The target is a DUF1249 domain-containing protein from a Gammaproteobacteria bacterium, and the sequence shown may be just one domain of it. Its site is a mostly helical surface, where hydrophobic side chains lie among polar and positively charged ones. The binder is an antibody Fv, made of a heavy-chain and a light-chain variable domain. Nothing here was tested in an assay: every structure and every effect on binding is a model's prediction.

The target sequence: MQSNYQFKLLNFNHLMQLYETNYCMIIRLLREKSMNKKPTSIKFSNHTLHYEPVSESKYTSIFKLYYKYWNDSSCNGEYHIKPHLIFTLYKDAKILDVQSLSQHQKFEDSINNKIKINLSIFKWLKSIISKPYIFQ

The starting antibody: VH: DVQLKQSGPGLVQPSQSLSITCTVSGFSLTSYSVHWVRQSPGKGLEWLGVIESNGKTYYNAAFISRLTISKDNSKSQVFFKMNSLQANDTGIYYCGRLGDDDYIDYWGQGTSVTVSS VL: DIQMTQTTSSLSASLGDRVTISCRASQDVLMDANWYQQKPDGTVKLLIYYAFVLDSGVPSRFSGSGSGTDYSLTISNLEQEDIATYFCQQGDKYPYTFGGGTKLEIK

The two are predicted to dock like this:
Amino acid sequence: MQSNYQFKLLNFNHLMQLYETNYCMIIRLLREKSMNKKPTSIKFSNHTLHYEPVSESKYTSIFKLYYKYWNDSSCNGEYHIKPHLIFTLYKDAKILDVQSLSQHQKFEDSINNKIKINLSIFKWLKSIISKPYIFQ
Amino acid sequence: DVQLKQSGPGLVQPSQSLSITCTVSGFSLTSYSVHWVRQSPGKGLEWLGVIESNGKTYYNAAFISRLTISKDNSKSQVFFKMNSLQANDTGIYYCGRLGDDDYIDYWGQGTSVTVSS
Amino acid sequence: DIQMTQTTSSLSASLGDRVTISCRASQDVLMDANWYQQKPDGTVKLLIYYAFVLDSGVPSRFSGSGSGTDYSLTISNLEQEDIATYFCQQGDKYPYTFGGGTKLEIK
Repeated sequence: MQSNYQFKLLNFNHLMQLYETNYCMIIRLLREKSMNKKPTSIKFSNHTLHYEPVSESKYTSIFKLYYKYWNDSSCNGEYHIKPHLIFTLYKDAKILDVQSLSQHQKFEDSINNKIKINLSIFKWLKSIISKPYIFQ
Repeated sequence: DVQLKQSGPGLVQPSQSLSITCTVSGFSLTSYSVHWVRQSPGKGLEWLGVIESNGKTYYNAAFISRLTISKDNSKSQVFFKMNSLQANDTGIYYCGRLGDDDYIDYWGQGTSVTVSS
Repeated sequence: DIQMTQTTSSLSASLGDRVTISCRASQDVLMDANWYQQKPDGTVKLLIYYAFVLDSGVPSRFSGSGSGTDYSLTISNLEQEDIATYFCQQGDKYPYTFGGGTKLEIK
């Protein structure tokens, strides 16, 4: 019984570390890409990264961050957007929260699932930051 | 399953070149990068460089003038060549596969290299 | 270059002990700290990536923690097979850099 309680506490600490680290990564990304008050995009070879601010207050920033790429299927060319997420930056708590905008994808409220989601966000943000760092 | 097998150990004379072949199995060199790390008594573990899945290379600045990494995707082989070896280049040289991100998830067995006069 | 520092170069402990190995980065590496085990025969294996995620097949007595500049590896219930040298590594920026290693011996 005591070991189960200790496992829950360890999992919660890992989730908090991800929230705080993803906050730091977002702050670095927004600063380095000059993404603040207006929609901004950065072009890569076959896709574009888009920043879309939604709302701004003293203690919170809400925004979308996503890739946009062209799907040139012959009859129905259209842009695809991935991921379908909304981000909330809690400035005084220094954490980043994420929620799904898709009705077909919902986040379970389990700590393990939240860790998996936020680890995926962490990996994605790292890929955005790291690639512009490497010249050549 | 996933394996990286390196060419055998070598005795190298000063000023000579070191060549190591890393033969991989269980994955494609078109999908994964291969990194090189050495271990020496004086400097411990040092990252030397990488050849990425697309063929791009990046080198540690300390070695860029004398290190070349290349590969043959169809033969599943990565080639490591370092020129102008000196005594402080003595150590164990490893190739390793990068996982999804920034860590080496599978390591070769190591190649022991001795540089002596 | 980012420096990774393991201040403890060797540790002696008894079977069943809990040991903690520390690693400090010279700057924030954003949880991009990984841990490797090198056995006496020279074989190297990944244990933990991104500060706390266990690699597949790693026993649960291994755990990792930390963020920012301070990271640690903990081995609970020490076993004979844990005789090895343990290295931390940052993957935030090229060149990747490693700690000096901590050699674990069992009394």

Residues are numbered sequentially along each chain, without a standard antibody scheme. The site draws on two stretches of the target, roughly His14 to Arg28 and Leu119 to Lys131. At the start, light-chain Leu30, Met31, Tyr50, Phe52 and Val53 cover its hydrophobic part. Heavy-chain Asp101 forms a salt bridge with the target's Lys123, light-chain Asp32 with Lys126, and light-chain Asp92 with Arg28 and Lys126. Each mutant is compared with the baseline, meaning the best design so far.

What happens when heavy-chain Asp100 goes to Glu and light-chain Tyr50 to Leu? The mutant scores far below the baseline, and both swaps are dropped. Asp100 only grazes the target's Lys123, whereas Tyr50 rests against Phe122 and Lys123. The model cannot place the mutant with confidence, so there are no new contacts to read. Losing a broad aromatic ring in CDR-L2 seems a likelier cause than lengthening an acid in CDR-H3, but the pair does not separate the two.

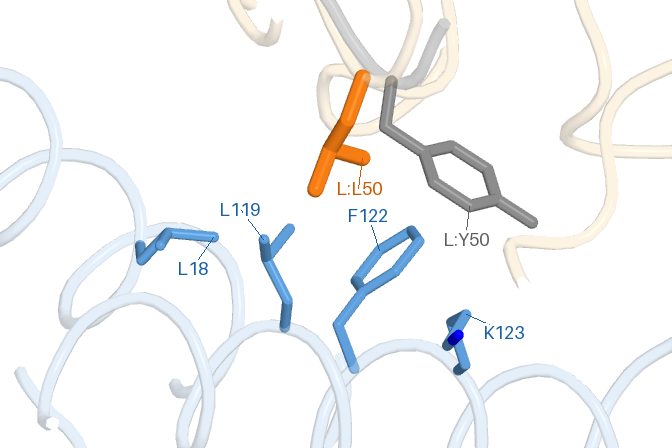
Light-chain Tyr50 to Leu is shown near target Leu18, Leu119, Phe122 and Lys123, with the old side chain gray, the new one orange and the target's residues blue. Here and below, any dashes link polar atoms that lie close in one sampled model; a bond that most other predictions lack is treated as absent in the text.

How does the antibody fare with heavy-chain Asp102 to Leu and light-chain Tyr96 to Trp? It scores above the baseline, and both swaps are carried forward. In CDR-H3, Asp102 hardly reaches the target's Lys126, while Leu lies against it. Lysine has a long hydrocarbon stem beneath its charge, which may explain why a hydrophobic neighbour suits it. Light-chain position 96 has no lasting target contact as either Tyr or Trp.

The pose also shifts. The light-chain Gly91 backbone gains a hydrogen bond to Lys126, while light-chain Asp92 loses its salt bridge to that lysine and light-chain Phe52 leaves the target's Ile115. Neither swap can take the credit alone.

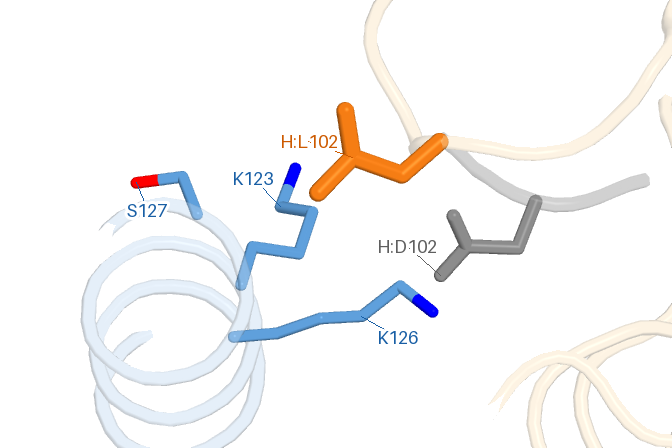
Heavy-chain Asp102 to Leu is shown with target Lys123, Lys126 and Ser127.

What does light-chain Lys93 to Arg do? The mutant scores about level with the baseline, so Lys stays. This CDR-L3 residue sits close to the target's Arg28, and the swap leaves one positive charge facing another, just as before.

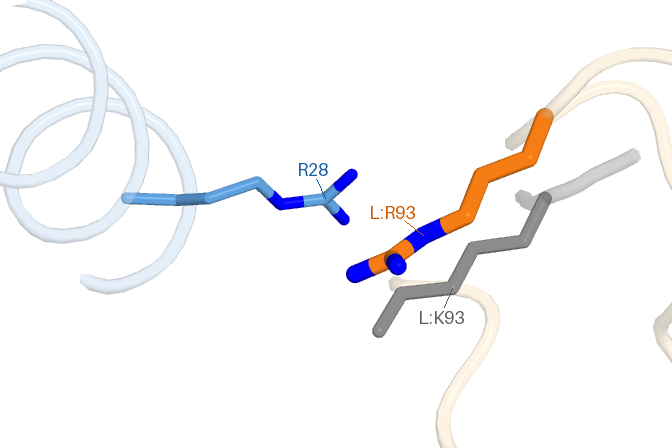
Light-chain Lys93 to Arg is shown beside target Arg28.

What comes of heavy-chain Glu52 to Asp together with light-chain Asp92 to Gly? The pair scores much the same as the baseline and is not kept. Glu52, in CDR-H2, brushes the target's Pro132, and the shorter Asp holds no regular contact. Gly92 replaces the salt bridge to the target's Arg28 with a backbone hydrogen bond, and light-chain Lys93 no longer sits near that arginine.

Elsewhere, the backbone hydrogen bond to the target's Lys126 passes from light-chain Gly91 to heavy-chain Leu102, and light-chain Tyr94 meets Pro132. These exchanges may roughly cancel, which suggests that the Arg28 salt bridge is replaceable.

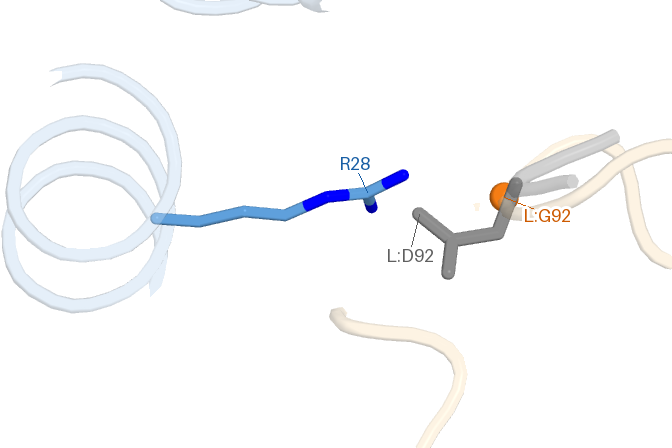
Light-chain Asp92 to Gly is shown beside target Arg28.

And if light-chain Phe52 goes to Arg and light-chain Val53 to Thr? This mutant scores far below the baseline and is set aside. Phe52 lies against the target's His14 and Leu18, and Val53 against Leu119. With the swaps, no reliable binding position emerges. Both make CDR-L2 more polar where it covers leucines, a plausible mismatch, though either could be responsible.

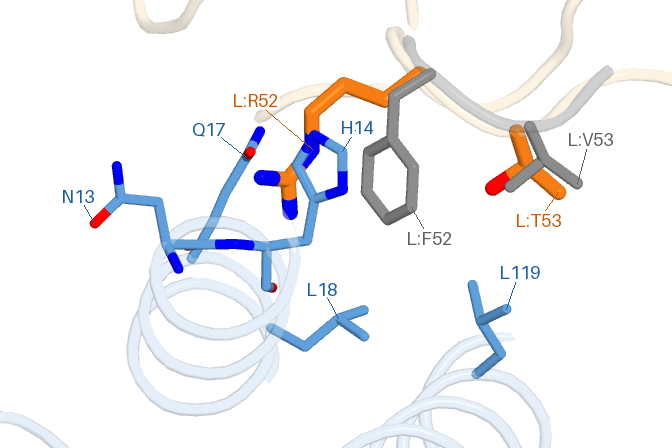
Light-chain Phe52 to Arg and Val53 to Thr are overlaid on the baseline's pose, with target Asn13, His14, Gln17, Leu18 and Leu119.

What about light-chain Phe52 to Leu on its own? It too scores far below the baseline, so Phe remains. The model again finds no trustworthy arrangement to replace the one with Phe against the target's His14 and Leu18. This single swap shows that hydrophobic character is not enough here. The flat ring probably offers a fit that a branched side chain cannot copy.

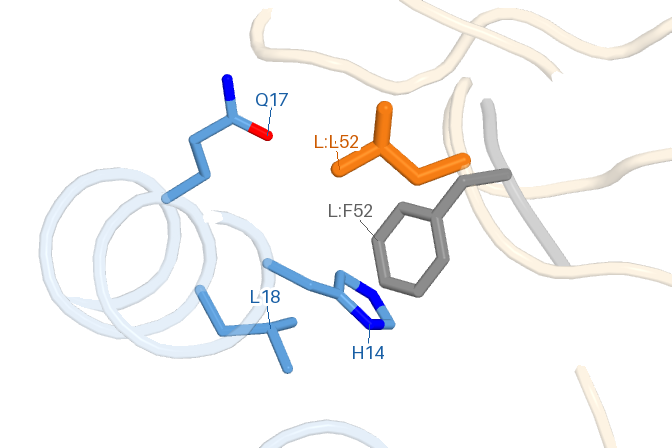
Light-chain Phe52 to Leu is shown with target His14, Gln17 and Leu18.

How does light-chain Tyr94 to Phe turn out? It scores on a par with the baseline and is not adopted. In the current pose, this CDR-L3 tyrosine has no consistent contact with the target. Without the hydroxyl, the ring settles against the target's Tyr133, but the added contact at the edge of the site brings no predicted benefit.

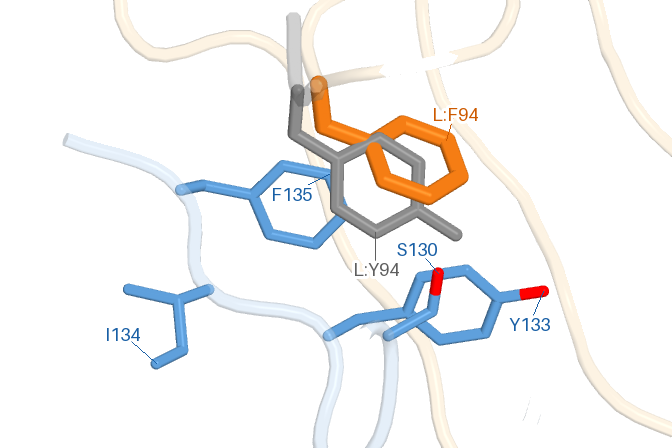
Light-chain Tyr94 to Phe is shown with target Ser130, Tyr133, Ile134 and Phe135.

What follows from heavy-chain Asn54 to Asp and light-chain Tyr49 to Trp? The mutant scores above the baseline and takes its place, with both swaps. Neither original residue holds a steady target contact. Asp54, in CDR-H2, just skims the target's Ser45. Trp49, a framework residue next to CDR-L2, reaches Leu119 and Lys123, where its larger ring can cover both a leucine and a lysine stem.

Heavy-chain Glu52 also gains a salt bridge to the target's Lys131, heavy-chain Tyr58 leans on that lysine, and the light-chain Leu30 backbone hydrogen-bonds to Thr21. In exchange, light-chain Leu30, Met31 and Phe52 lose their packing against Met25, Thr21 and Leu18, respectively. Trp49 is a tempting explanation, but it is never tried alone.

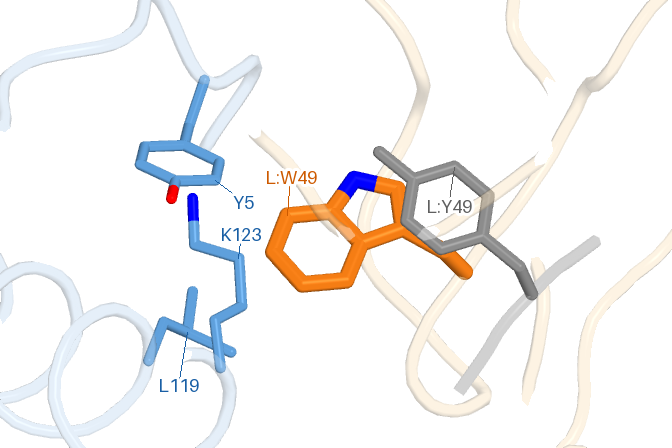
Light-chain Tyr49 to Trp is shown with target Tyr5, Leu119 and Lys123.

What is the effect of light-chain Asp32 to Trp with light-chain Tyr50 to Trp? The pair scores far below the baseline and is discarded. Asp32, in CDR-L1, touches the target's Phe122 and pairs with Lys126. Tyr50 by now nestles among Leu18, Thr21, Leu119 and Phe122, and hydrogen-bonds to Thr21. The mutant cannot be positioned with any certainty. Two bulky rings may crowd the middle of the site, and they also remove an acid and a hydroxyl that each had a partner.

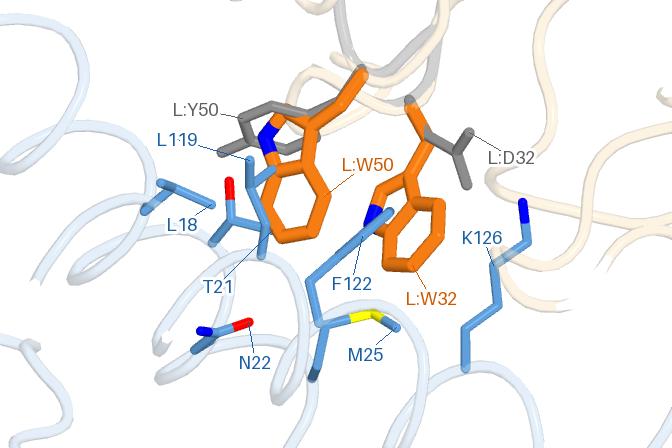
Light-chain Tyr50 to Trp and Asp32 to Trp are overlaid on the baseline's pose, with target Leu18, Thr21, Asn22, Met25, Leu119, Phe122 and Lys126.

Where does light-chain Phe52 to Asn land? It scores below the baseline, and Phe is retained. The ring rests on the target's His14, which the small amide scarcely reaches. Farther off, light-chain Leu30 loses its backbone hydrogen bond to Thr21, light-chain Tyr94 leaves Pro132, and light-chain Lys93 moves away from Arg28. As with Leu, the missing ring is the likely problem. The drop is milder this time, but the baseline has changed, so Asn and Leu cannot be ranked directly.

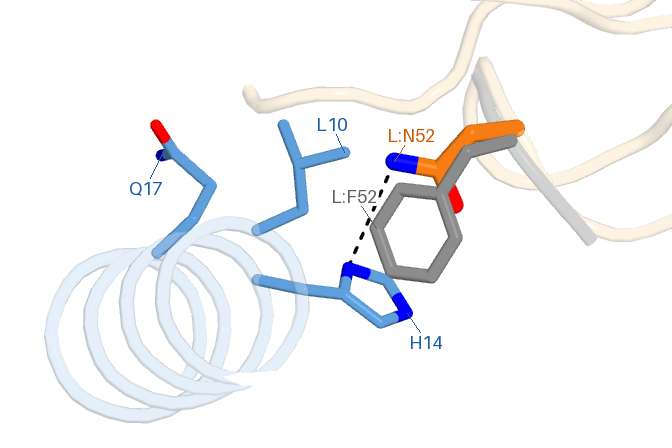
Light-chain Phe52 to Asn is shown with target Leu10, His14 and Gln17.

What happens with heavy-chain Asp101 to Ala? The mutant scores about even with the baseline, which stays as it is. Asp101 lies against the target's Lys123 and forms a salt bridge with it, whereas Ala makes only glancing contact. Heavy-chain Tyr103 picks up Lys126, while heavy-chain Glu52 and light-chain Tyr94 let go of Lys131, and light-chain Lys93 draws away from Arg28. Salt bridges near a surface compete with water and often add little, which may be why these losses are tolerated.

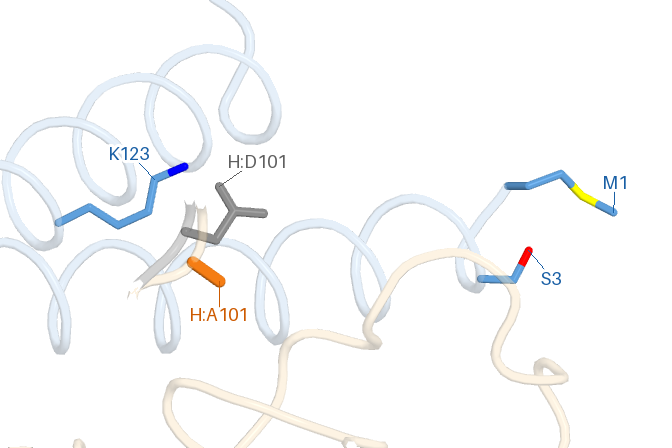
Heavy-chain Asp101 to Ala is shown with target Met1, Ser3 and Lys123.

How does light-chain Met31 to Ser compare? It scores above the baseline and is carried forward. In CDR-L1, Met31 simply rests against the target's Gln17. Ser keeps that contact and adds a hydrogen bond. Light-chain Phe52 now meets Gln17 as well, and the backbone of light-chain Gly66, in the framework, hydrogen-bonds to it. The gain belongs to this one swap, probably because a small hydroxyl side chain both partners the glutamine and lets its neighbours approach.

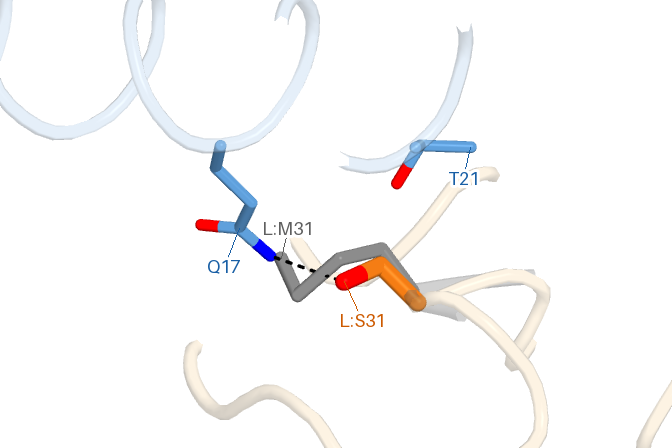
Light-chain Met31 to Ser is shown with target Gln17 and Thr21.

What do light-chain Asp32 to Tyr and light-chain Tyr94 to Ser do together? They score below the baseline, and neither is kept. Tyr32 lies against the target's Phe122 and Lys126 but cannot make Asp's salt bridge. Tyr94 only skirts Ser130, while Ser94 contacts Tyr133 and Phe135.

Light-chain Gly91 also loses its hydrogen bond to the target's Lys126. The Lys123 salt bridge moves from heavy-chain Asp101 to Asp100, and heavy-chain Tyr58 gains Ile134. Depriving Lys126 of its polar partners is a reasonable suspect and fits the Trp32 mutant too, though position 32 is never changed alone.

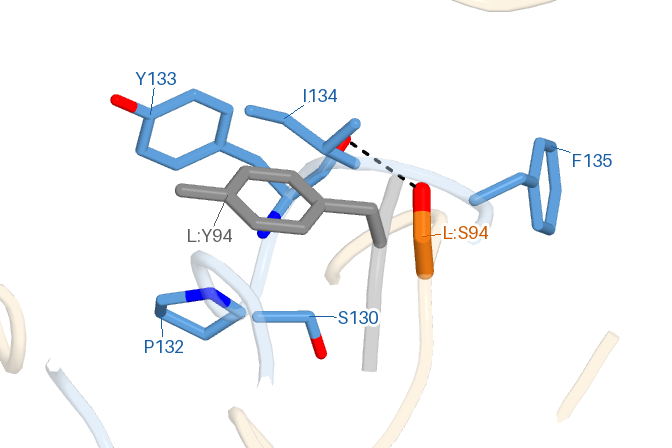
Light-chain Tyr94 to Ser is shown with target Ser130, Pro132, Tyr133, Ile134 and Phe135.

What does light-chain Lys93 to Arg do on the present baseline? Once more the mutant scores about the same, and Lys stays. Either side chain puts a positive charge near the target's Arg28, so the swap leaves the local chemistry essentially unchanged.

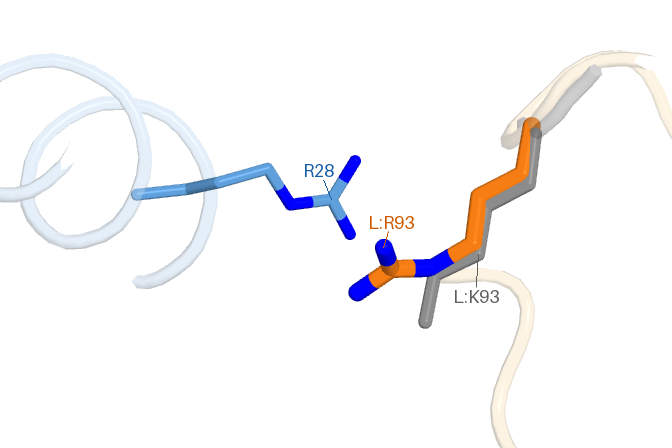
Light-chain Lys93 to Arg is shown next to target Arg28.

What results from heavy-chain Glu52 to Phe with light-chain Phe52 to Ser? The mutant scores far below the baseline, and both swaps are dropped. Heavy-chain Glu52 pairs with the target's Lys131, and light-chain Phe52 covers His14 and Gln17. The model gives no dependable placement for the mutant. The Lys131 bridge was lost at no clear cost in the heavy-chain Ala101 mutant, so suspicion leans toward the missing light-chain ring, although the new heavy-chain Phe could also interfere.

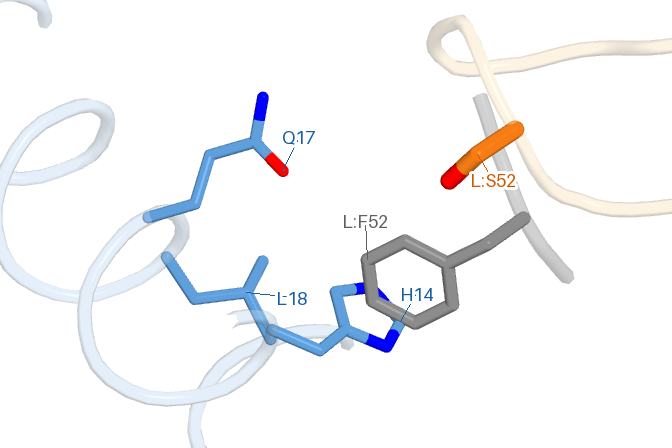
Light-chain Phe52 to Ser is shown with target His14, Gln17 and Leu18.

The best design overall is the mutant that introduced light-chain Ser31. It carries heavy-chain Asn54 to Asp and Asp102 to Leu, with light-chain Met31 to Ser, Tyr49 to Trp and Tyr96 to Trp. It scores far above the starting antibody, and its interface is predicted with confidence.

Its sequence: VH: DVQLKQSGPGLVQPSQSLSITCTVSGFSLTSYSVHWVRQSPGKGLEWLGVIESDGKTYYNAAFISRLTISKDNSKSQVFFKMNSLQANDTGIYYCGRLGDDLYIDYWGQGTSVTVSS VL: DIQMTQTTSSLSASLGDRVTISCRASQDVLSDANWYQQKPDGTVKLLIWYAFVLDSGVPSRFSGSGSGTDYSLTISNLEQEDIATYFCQQGDKYPWTFGGGTKLEIK

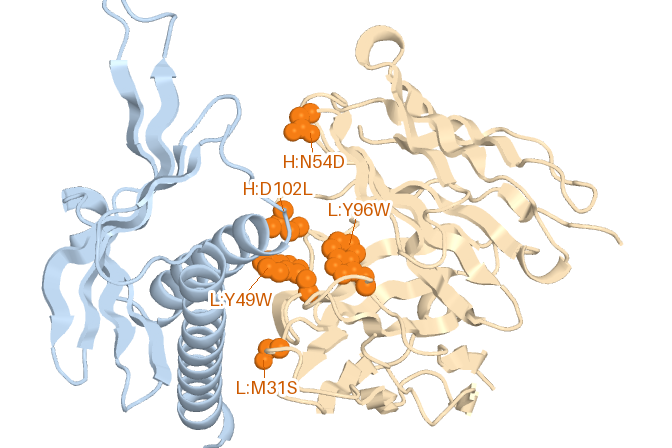
The whole final complex is shown with the target pale blue, the binder pale orange and the side chains that differ from the start as orange spheres.

What does this target want from a binder? The predictions favor aromatic cover for its helices, supplied mainly by the light chain. Light-chain Tyr50 sits among the target's Leu18, Thr21, Leu119 and Phe122 and hydrogen-bonds to Thr21 and the backbone of Gln17 and Leu18. Light-chain Phe52 covers His14 and Gln17, with Val53 against Leu119. Light-chain Trp49 over Leu119 and Lys123, and heavy-chain Leu102 along Lys123, Lys126 and Ser127, add hydrophobic cover, though each arrived with a second swap.

The predictions also favor well-placed polar partners: a small hydrogen-bonding residue at light-chain 31 for the target's Gln17 and, less certainly, an acid at light-chain 32 for Lys126. The salt bridges to Arg28, Lys123 and Lys131 appear more negotiable, and neither Arg at light-chain 93 nor Phe at light-chain 94 makes a clear difference.

The clearest thing to avoid is removing the ring at light-chain 52, even in favor of another hydrophobic side chain. On the weaker evidence of paired swaps, the predictions also argue against replacing light-chain Tyr50 with Leu or Trp, and against putting a bulky aromatic in place of light-chain Asp32.